# Tuning a nanobody against a DUF736 domain-containing protein

The target is a DUF736 domain-containing protein from unclassified Micavibrio.

Target sequence: MSIIANMKKQENGSFEGKLKTATLNLHLKLQPIGDAEANDNKPDFRAKIGSFEAGAGWNKISDNQNPYISVQIDAPEFPNPIYANLVQKDDQYILIWSRQN

Starting nanobody, numbered sequentially along the chain: QVQLVESGGGLVQAGGSLTLSCVASGRTFSIDITGWFRQAPGKEREFVAAIRTSDGSTNYADSVKGRFTISRDDAKNTVYLQMNSLKPEETAVYYCAALVFGVKPRRSSSYHYWGQGTQVTVSS

This is the structural model for those sequences.
């Protein structure tokens, strides 16, 4: 598992940062999706790379009772979708990549 | 990691008032939204009210607007629900919940942590 972004939480609840890997250096945003409906399984966040809508995020809780956002992003130039978890560590937010099975 | 404990439930006559408290403990991170939900016997859990930590903005279910007030005391890590002009149909178990990330106060599936609930009974 690898850290691929350090994200900053904005006042409106969004997250912004640079997605950095061996070949990528992209501006990633997680924008919260507003909703008036209760008990909806739709995404909690829209994931954007620049103006491109690259994917989504879902609020999750780990077996250790730690909250995180499960993030999936994809783009035509990606060989496979990127799956990563946004976790809070102290006052920082890190995006942790893991290989999909 | 976060433990939520509700208190202040009990028996009250219709038209009466009650204040619920939700104390958060054991957390190592900020909570974006604290919310109240309720569940009557045989019914689905429903949203009541929520407060956003960053700016104190509130959101209320239409059925409780003008009668219920949610507020926060940062020093005590406590959120309050003041319930006025209570109706018998508001008899339910009231749950406190914490949404660590996001802006959807009404969606129960987005909340990360839940209390065990406190019973409110409104008699005629």
């Amino acid at each position: 598992m690898s850290i691929i972004a350090n994200m900053k939480k904005q006042e409106n609840g969004s997250f912004e940062g640079k997605l950095k890997t061996a070949t990528l250096n992209l501006h990633l945003k997680l924008q919260p999706i507003g909703d008036a409906e209760a008990n909806d399984n739709k995404p909690d966040f829209r994931a954007k790379i620049g103006s491109f809508e690259a994917g989504a995020g879902w609020n999750k809780i780990s077996d250790n009772q730690n909250p995180y956002i499960s993030v999936q992003i994809d783009a035509p130039e990606f060989p496979n979708p990127i799956y990563a978890n946004l976790v809070q560590k102290d006052d920082q937010y890190i995006l942790i990549w893991s290989r999909q099975n | 990691q976060v433990q939520l404990v509700e208190s202040g439930g009990g028996l009250v006559q219709a038209g009466g008032s009650l204040t619920l408290s939700c104390v958060a403990s054991g957390r190592t991170f900020s909570i974006d939204i604290t919310g109240w939900f309720r569940q009557a016997p045989g019914k689905e859990r429903e949203f009541v009210a929520a407060i956003r930590t960053s700016d104190g903005s509130t959101n209320y279910a239409d059925s409780v607007k003008g009668r219920f007030t949610i507020s926060r005391d940062d020093a005590k890590n406590t959120v309050y629900l003041q319930m006025n002009s209570l109706k018998p149909e508001e008899t339910a178990v009231y749950y406190c919940a914490a949404l660590v990330f996001g802006v959807k106060p009404r969606r129960s599936s987005s909340y990360h942590y839940w209390g065990q609930g406190t019973q409110v009974t409104v008699s005629s």

Every structure and outcome here is computed, with no affinity measurement behind it.

## Round 1

The nanobody's Phe29, in CDR1, rests on the target's Pro67 and Gln88. Its Phe101, in CDR3, nestles among the target's Phe15, Phe45, Pro67, Tyr68, Ile69 and Tyr93. What happens with F29I and F101A?

Predicted affinity falls, and no reliable pose emerges. Alanine would leave that largely hydrophobic pocket empty, a plausible cause, though the two changes cannot be separated.

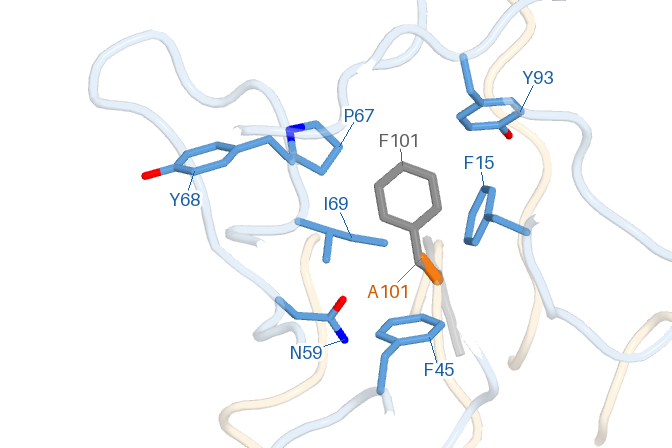
F101A beside the target's Phe15, Phe45 and Tyr93, with the old side chain gray, the new one orange and target residues blue. These views use one predicted model apiece and draw its polar contacts as dashes; the description keeps to bonds found in a majority of the models.

## Round 2

The baseline is still the starting design. F29Y adds a hydroxyl to the ring on the target's Pro67 and Gln88, while S109D replaces a CDR3 serine that grazes the target's Asp40. How does the pair fare?

It lowers predicted affinity and leaves the pose uncertain. An aspartate near Asp40 could be repelled, but the tyrosine may also contribute.

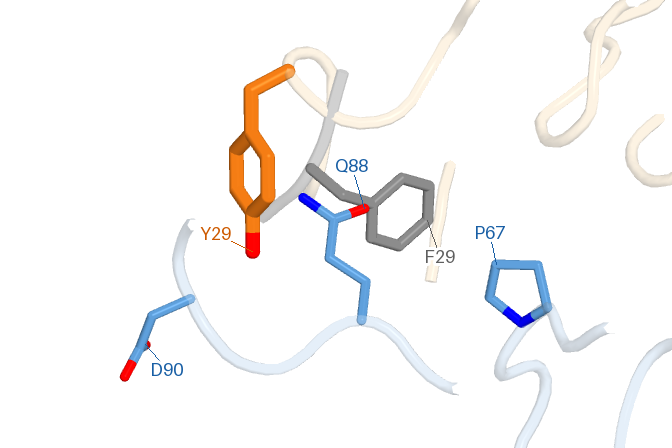
F29Y laid onto the earlier pose, near the target's Pro67, Gln88 and Asp90.

## Round 3

What if F29Y, at the same Pro67 and Gln88 contact, comes with L99Y, replacing a CDR3 leucine that only brushes the target's Asn59?

Again predicted affinity falls, without a trustworthy pose. Both changes add bulk, and either might fit poorly.

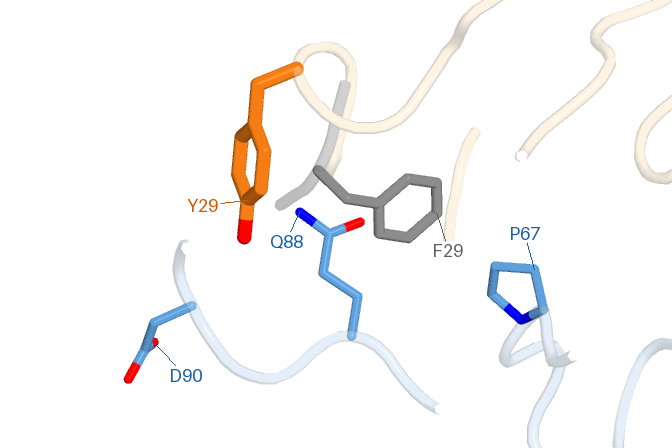
F29Y superposed on the earlier pose, with the target's Pro67, Gln88 and Asp90.

## Round 4

The nanobody's Ser110, in CDR3, hydrogen-bonds to the target's Asp44 and, through its backbone, to the target's Asn59. What does S110E do?

Predicted affinity drops, and the binder cannot be placed with confidence. Glutamate probably suits this spot badly because it replaces a small hydrogen-bond donor with a longer, negative side chain facing another acid.

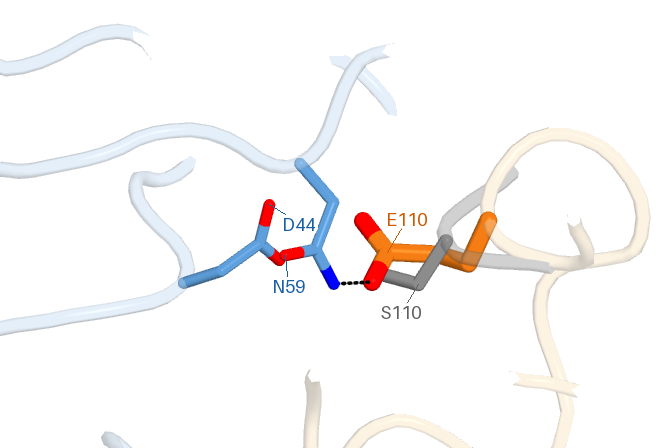
S110E beside the target's Asp44 and Asn59.

## Round 5

Lys104 in the nanobody's CDR3 lies against the target's Ile33 and Gly34 and hydrogen-bonds to the backbone of Ile33 and Pro43. Does K104R, which keeps the charge, make a difference?

Predicted affinity rises, and K104R joins the baseline. Arginine keeps the same partners, while the binder's Tyr113 stops packing on the target's Gln65. These contacts do not explain the gain, though arginine's broad guanidinium group may suit backbone carbonyls better.

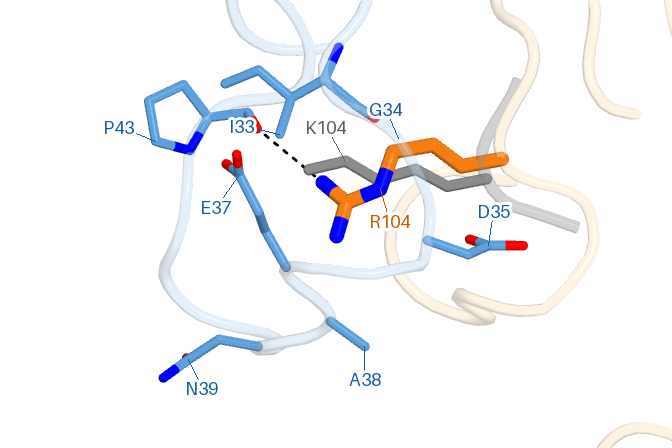
K104R among the target's Ile33, Gly34 and Pro43.

## Round 6

The binder's Arg107, in CDR3, forms a salt bridge with the target's Asp44 and hydrogen-bonds to the backbone of Asn39, Asp40 and Lys42. Its Ser109 has no steady partner. What follows from R107H with S109R?

Predicted affinity holds about level, so the baseline stays. His107 only skims the target's Asp35, Ala38 and Asn39, and Arg109 grazes Asp40. The relocated positive charge may compensate, or the salt bridge may matter less than it appears to.

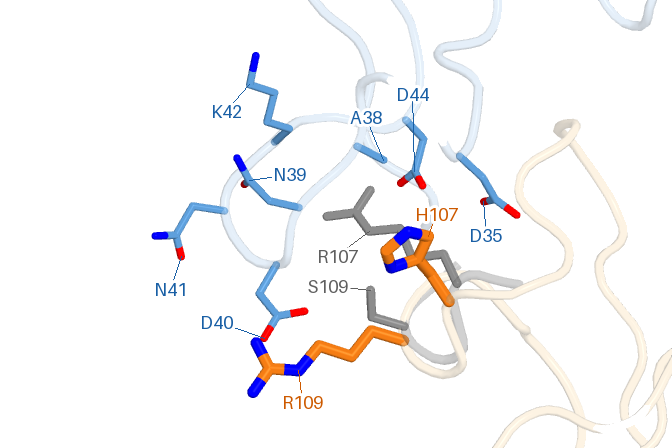
R107H and S109R near the target's Asp35, Asn39, Asp40 and Asp44.

## Round 7

In the binder's CDR3, Val103 packs on the target's Pro32, and Pro105 lightly touches its Asp35. What do V103T and P105S bring?

Predicted affinity rises sharply, and both enter the baseline. Thr103 keeps the Pro32 contact and hydrogen-bonds to the backbone of the target's Ile33, a bond that the binder's Arg104 gives up. Ser105 bonds to Asp35 through both side chain and backbone. In CDR2, the binder's Arg52 gains the target's Asn12, and the binder's Asn59 gains Asp35.

Threonine keeps valine's shape while adding a hydroxyl, and serine supplies a backbone NH that proline lacks. Both plausibly suit this polar target loop, but their shares of the gain are unknown.

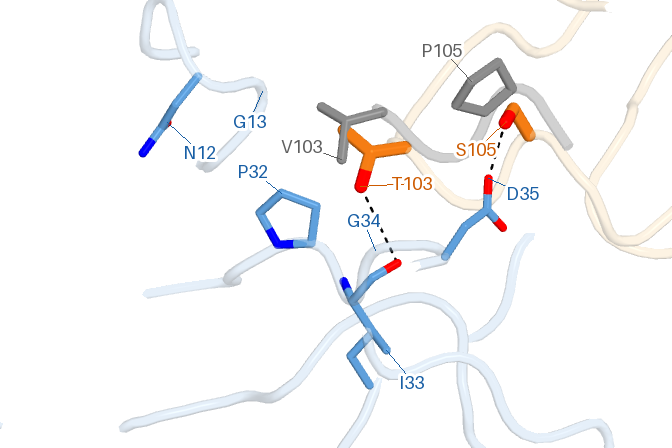
V103T and P105S along the target's Pro32, Ile33, Gly34 and Asp35.

## Round 8

The binder's Arg104 now packs on the target's Ile33 and Ala38 and bonds to the backbone of Asn39, Lys42 and Pro43. Its Leu99 still brushes the target's Asn59. How do L99I and R104K fare together?

Predicted affinity falls steeply. The pose shifts, Lys104 makes only glancing contacts, and the binder's Phe101 loses the target's Phe45. Ile99 still just brushes Asn59. Losing arginine's hydrogen bonds may loosen CDR3, and the branched isoleucine may alter its shape.

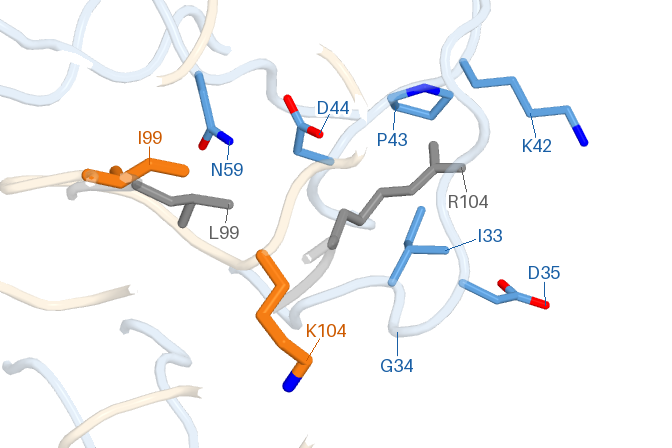
R104K and L99I with the target's Ile33, Gly34, Asp44 and Asn59.

## Round 9

What about R104K alone, replacing that same arginine against the target's loop?

Predicted affinity falls, though less than before. Lys104 packs on the target's Ile33 and Gly34 but makes none of the backbone hydrogen bonds. Arginine's extra donors probably matter, and the comparison suggests L99I added to the previous loss.

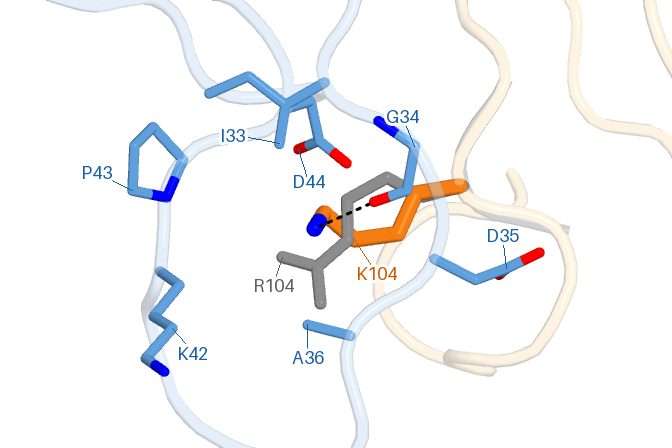
R104K near the target's Ile33, Gly34, Lys42 and Pro43.

## Round 10

In the binder's CDR1, Phe29 rests on the target's Pro67, and Asp32 forms a salt bridge with the target's Lys9. Where do F29D and D32E lead?

Predicted affinity barely moves, and neither is kept. Glu32 preserves the salt bridge, while Asp29 finds no lasting partner. The ring's contact with Pro67 seems dispensable here.

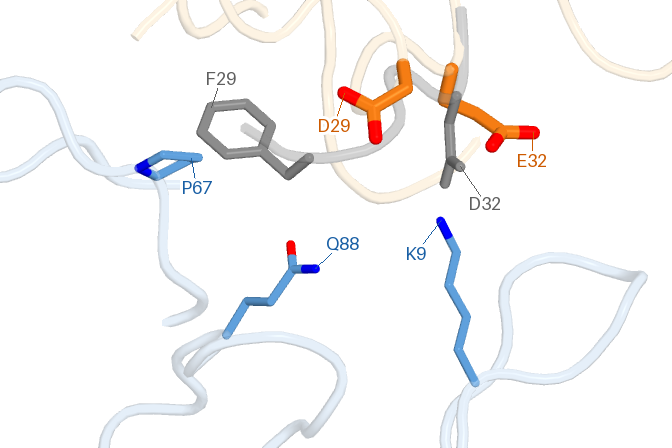
D32E and F29D with the target's Lys9, Pro67 and Gln88.

## Round 11

D32G removes the binder's acid opposite the target's Lys9, and N59H replaces the CDR2 asparagine bonded to the target's Asp35. What is the effect?

There is little change in predicted affinity. Gly32 has no steady contact, His59 only grazes Asp35, and the binder's Arg52 loses the target's Glu11 and Asn12. These polar links may be worth little, perhaps because water competes for them.

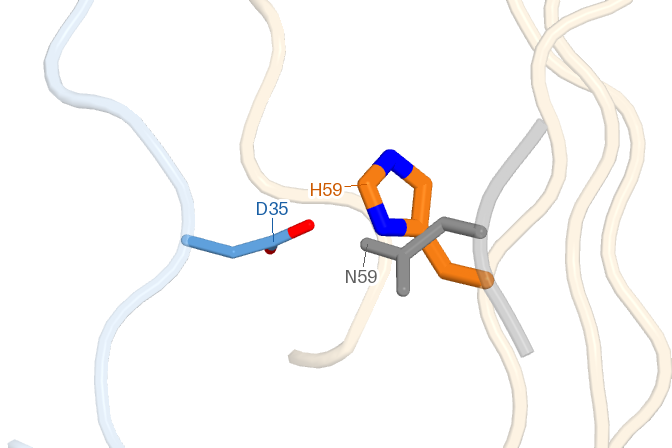
N59H beside the target's Asp35.

## Round 12

F29P and D32P put prolines at the CDR1 positions that meet the target's Pro67 and Lys9. How does the design respond?

Predicted affinity stays about the same. Neither proline holds a target contact, which suggests that CDR1 supplies little of the modelled binding.

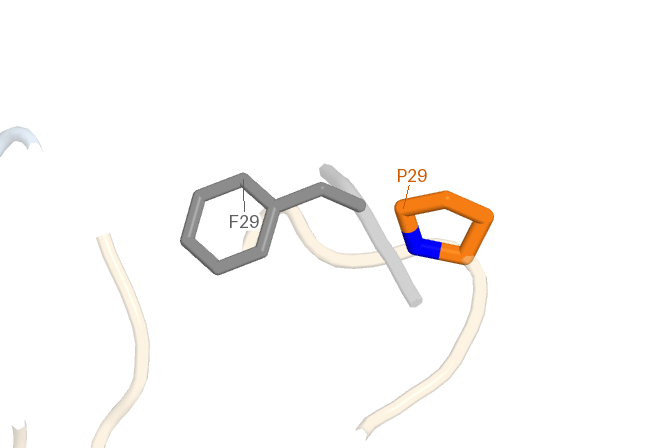
F29P with the old binder laid onto the new pose and no target residue close enough to draw.

## Round 13

The binder's Ser109 has no regular contact with the target. Does adding a methyl group through S109T matter?

The change leaves predicted affinity essentially level and is not adopted. Thr109 also has no partner. The binder's Arg52 loses contacts with the target's Glu11 and Asn12, again without evident cost.

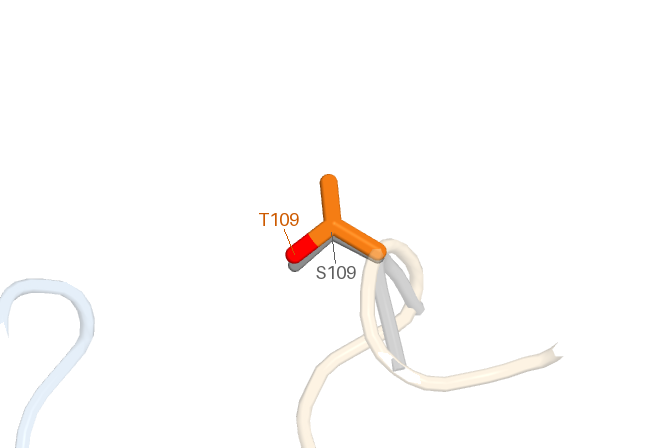
S109T, with no target residue near enough to draw.

## Round 14

What does F29Y do by itself to the binder's ring on the target's Pro67?

It reduces predicted affinity. Tyr29 keeps Pro67 and even adds a hydrogen bond to the target's Asn66, so the contacts do not explain the loss. The tyrosine may also have contributed in rounds 2 and 3.

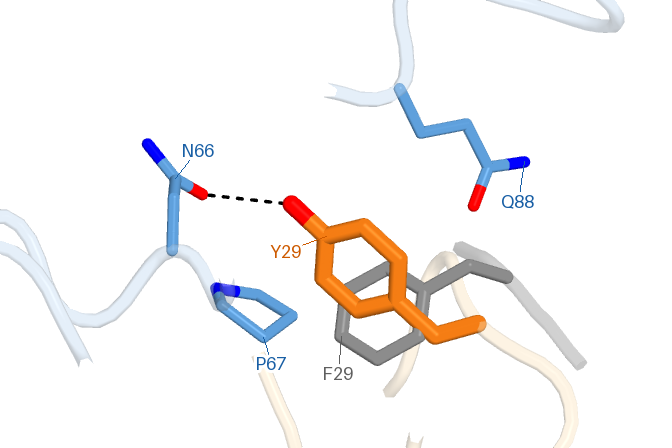
F29Y near the target's Asn66, Pro67 and Gln88.

## Round 15

The binder's Asn59 bonds to the target's Asp35, while its Arg107 pairs with Asp44 and bonds to the backbone of Asp40 and Lys42. What happens with the hydrophobic pair N59V and R107L?

Predicted affinity falls. Val59 scarcely reaches Asp35, and Leu107 packs on the target's Asn39, although the binder's Arg104 takes over the Asp44 salt bridge. Histidine was tolerated at each position in other pairs, so the trouble may be nonpolar groups on an acidic surface. Neither change is isolated.

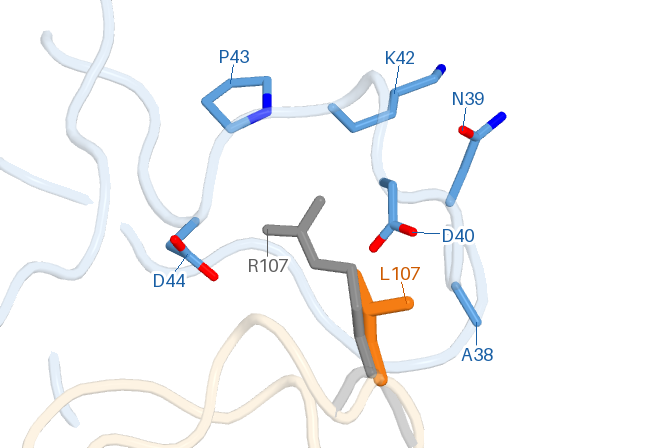
R107L among the target's Asn39, Asp40, Lys42 and Asp44.

## Round 16

F29D takes the binder's ring off the target's Pro67, and S105P replaces the serine bonded to the target's Asp35. What results?

A large fall in predicted affinity follows. Neither new residue holds a steady contact. Because F29D was tolerated in round 10, proline is the likelier cause: it has neither the hydroxyl nor the backbone NH to offer Asp35.

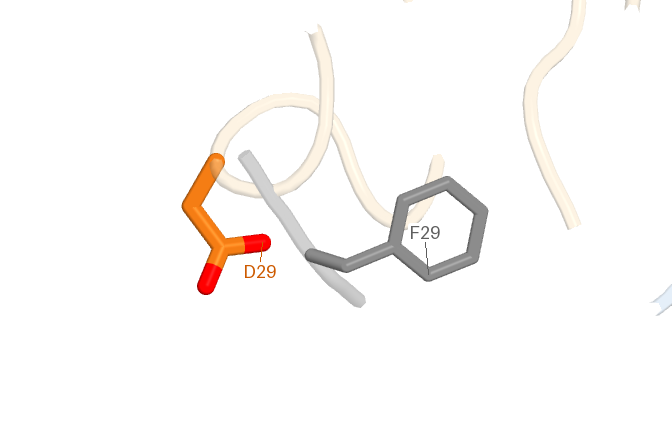
F29D with the old binder superposed on the new pose and no target residue within drawing range.

## Round 17

D32P replaces the binder's partner for the target's Lys9, and L99F enlarges the leucine brushing the target's Asn59. How does this combination do?

Predicted affinity declines. The binder's Pro32 has no stable contact, and Phe99 still only grazes Asn59. D32P was tolerated in round 12, which points toward L99F. Every variant altering Leu99 has lost predicted affinity, so it may support CDR3's shape, though it is never changed alone.

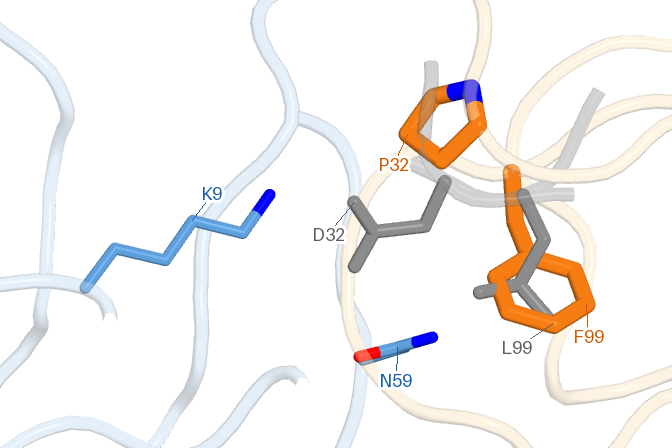
D32P and L99F with the target's Lys9 and Asn59.

## Round 18

The binder's Phe101 fills the target's aromatic pocket and bonds through its backbone to the target's Asn59. What does F101P do there?

Predicted affinity plunges. Pro101 keeps the backbone bond and packs on the target's Phe15 and Ile69, but loses Phe45, Pro67, Tyr68 and Tyr93. Its small ring probably cannot fill the pocket, in keeping with the alanine variant of round 1.

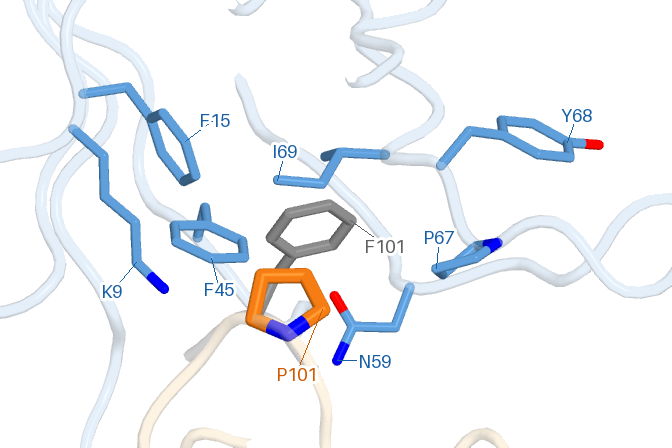
F101P among the target's Phe15, Phe45, Pro67, Tyr68 and Ile69.

## Round 19

The binder's Gly102, in CDR3, skims the target's Pro32 and Phe45, while its Thr103 packs on Pro32 and bonds to the Ile33 backbone. What comes of G102Y and T103Y?

Predicted affinity falls a long way. Tyr102 packs on the target's Gly13 and Pro32, and Tyr103 on its Phe45 and Asn59. However, the Ile33 bond disappears and the binder's Phe101 loses Phe45. The added rings probably crowd Phe101 and disturb its fit.

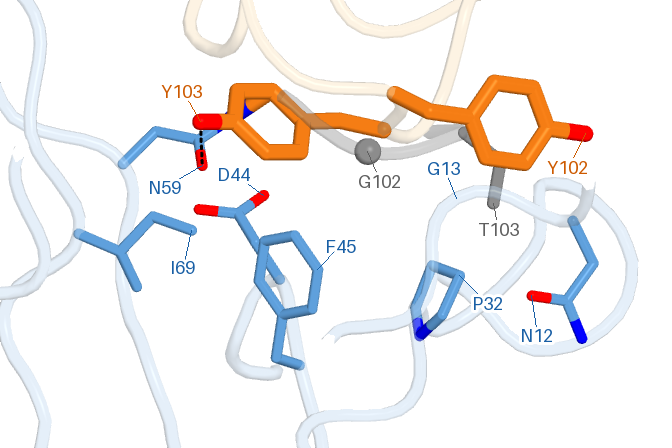
T103Y and G102Y near the target's Gly13, Pro32, Phe45 and Asn59.

## What this target wants

The best design is the baseline from round 7, carrying V103T, K104R and P105S. Its modelled interface is confident, and its predicted affinity is far above that of the start.

Final sequence: QVQLVESGGGLVQAGGSLTLSCVASGRTFSIDITGWFRQAPGKEREFVAAIRTSDGSTNYADSVKGRFTISRDDAKNTVYLQMNSLKPEETAVYYCAALVFGTRSRRSSSYHYWGQGTQVTVSS

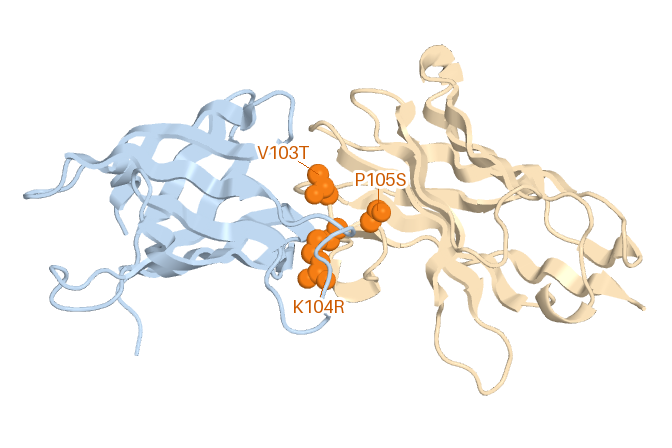
The final complex, with the target pale blue, the binder pale orange and side chains that differ from the start as orange spheres.

The predictions favor an interface carried by CDR3. The binder's Phe101 provides a large aromatic ring for the target's pocket around Phe15, Phe45 and Tyr93. Next to it, the compact Gly102 and Thr103 fare better than a pair of tyrosines.

Along the target's loop from Ile33 to Pro43 and at neighboring Asp44, the predictions favor hydrogen-bond donors: the binder's Thr103 for the Ile33 backbone, Arg104 for backbone carbonyls, Ser105 for Asp35 and Ser110 for Asp44. With less certainty, they favor keeping Leu99 and polar side chains at binder positions 59 and 107.

They argue against shrinking Phe101, using lysine at 104 or proline at 105, and placing glutamate at 110. Binder positions 29, 32 and 109 are more forgiving, although tyrosine at 29 lowers predicted affinity and aspartate at 109 remains suspect.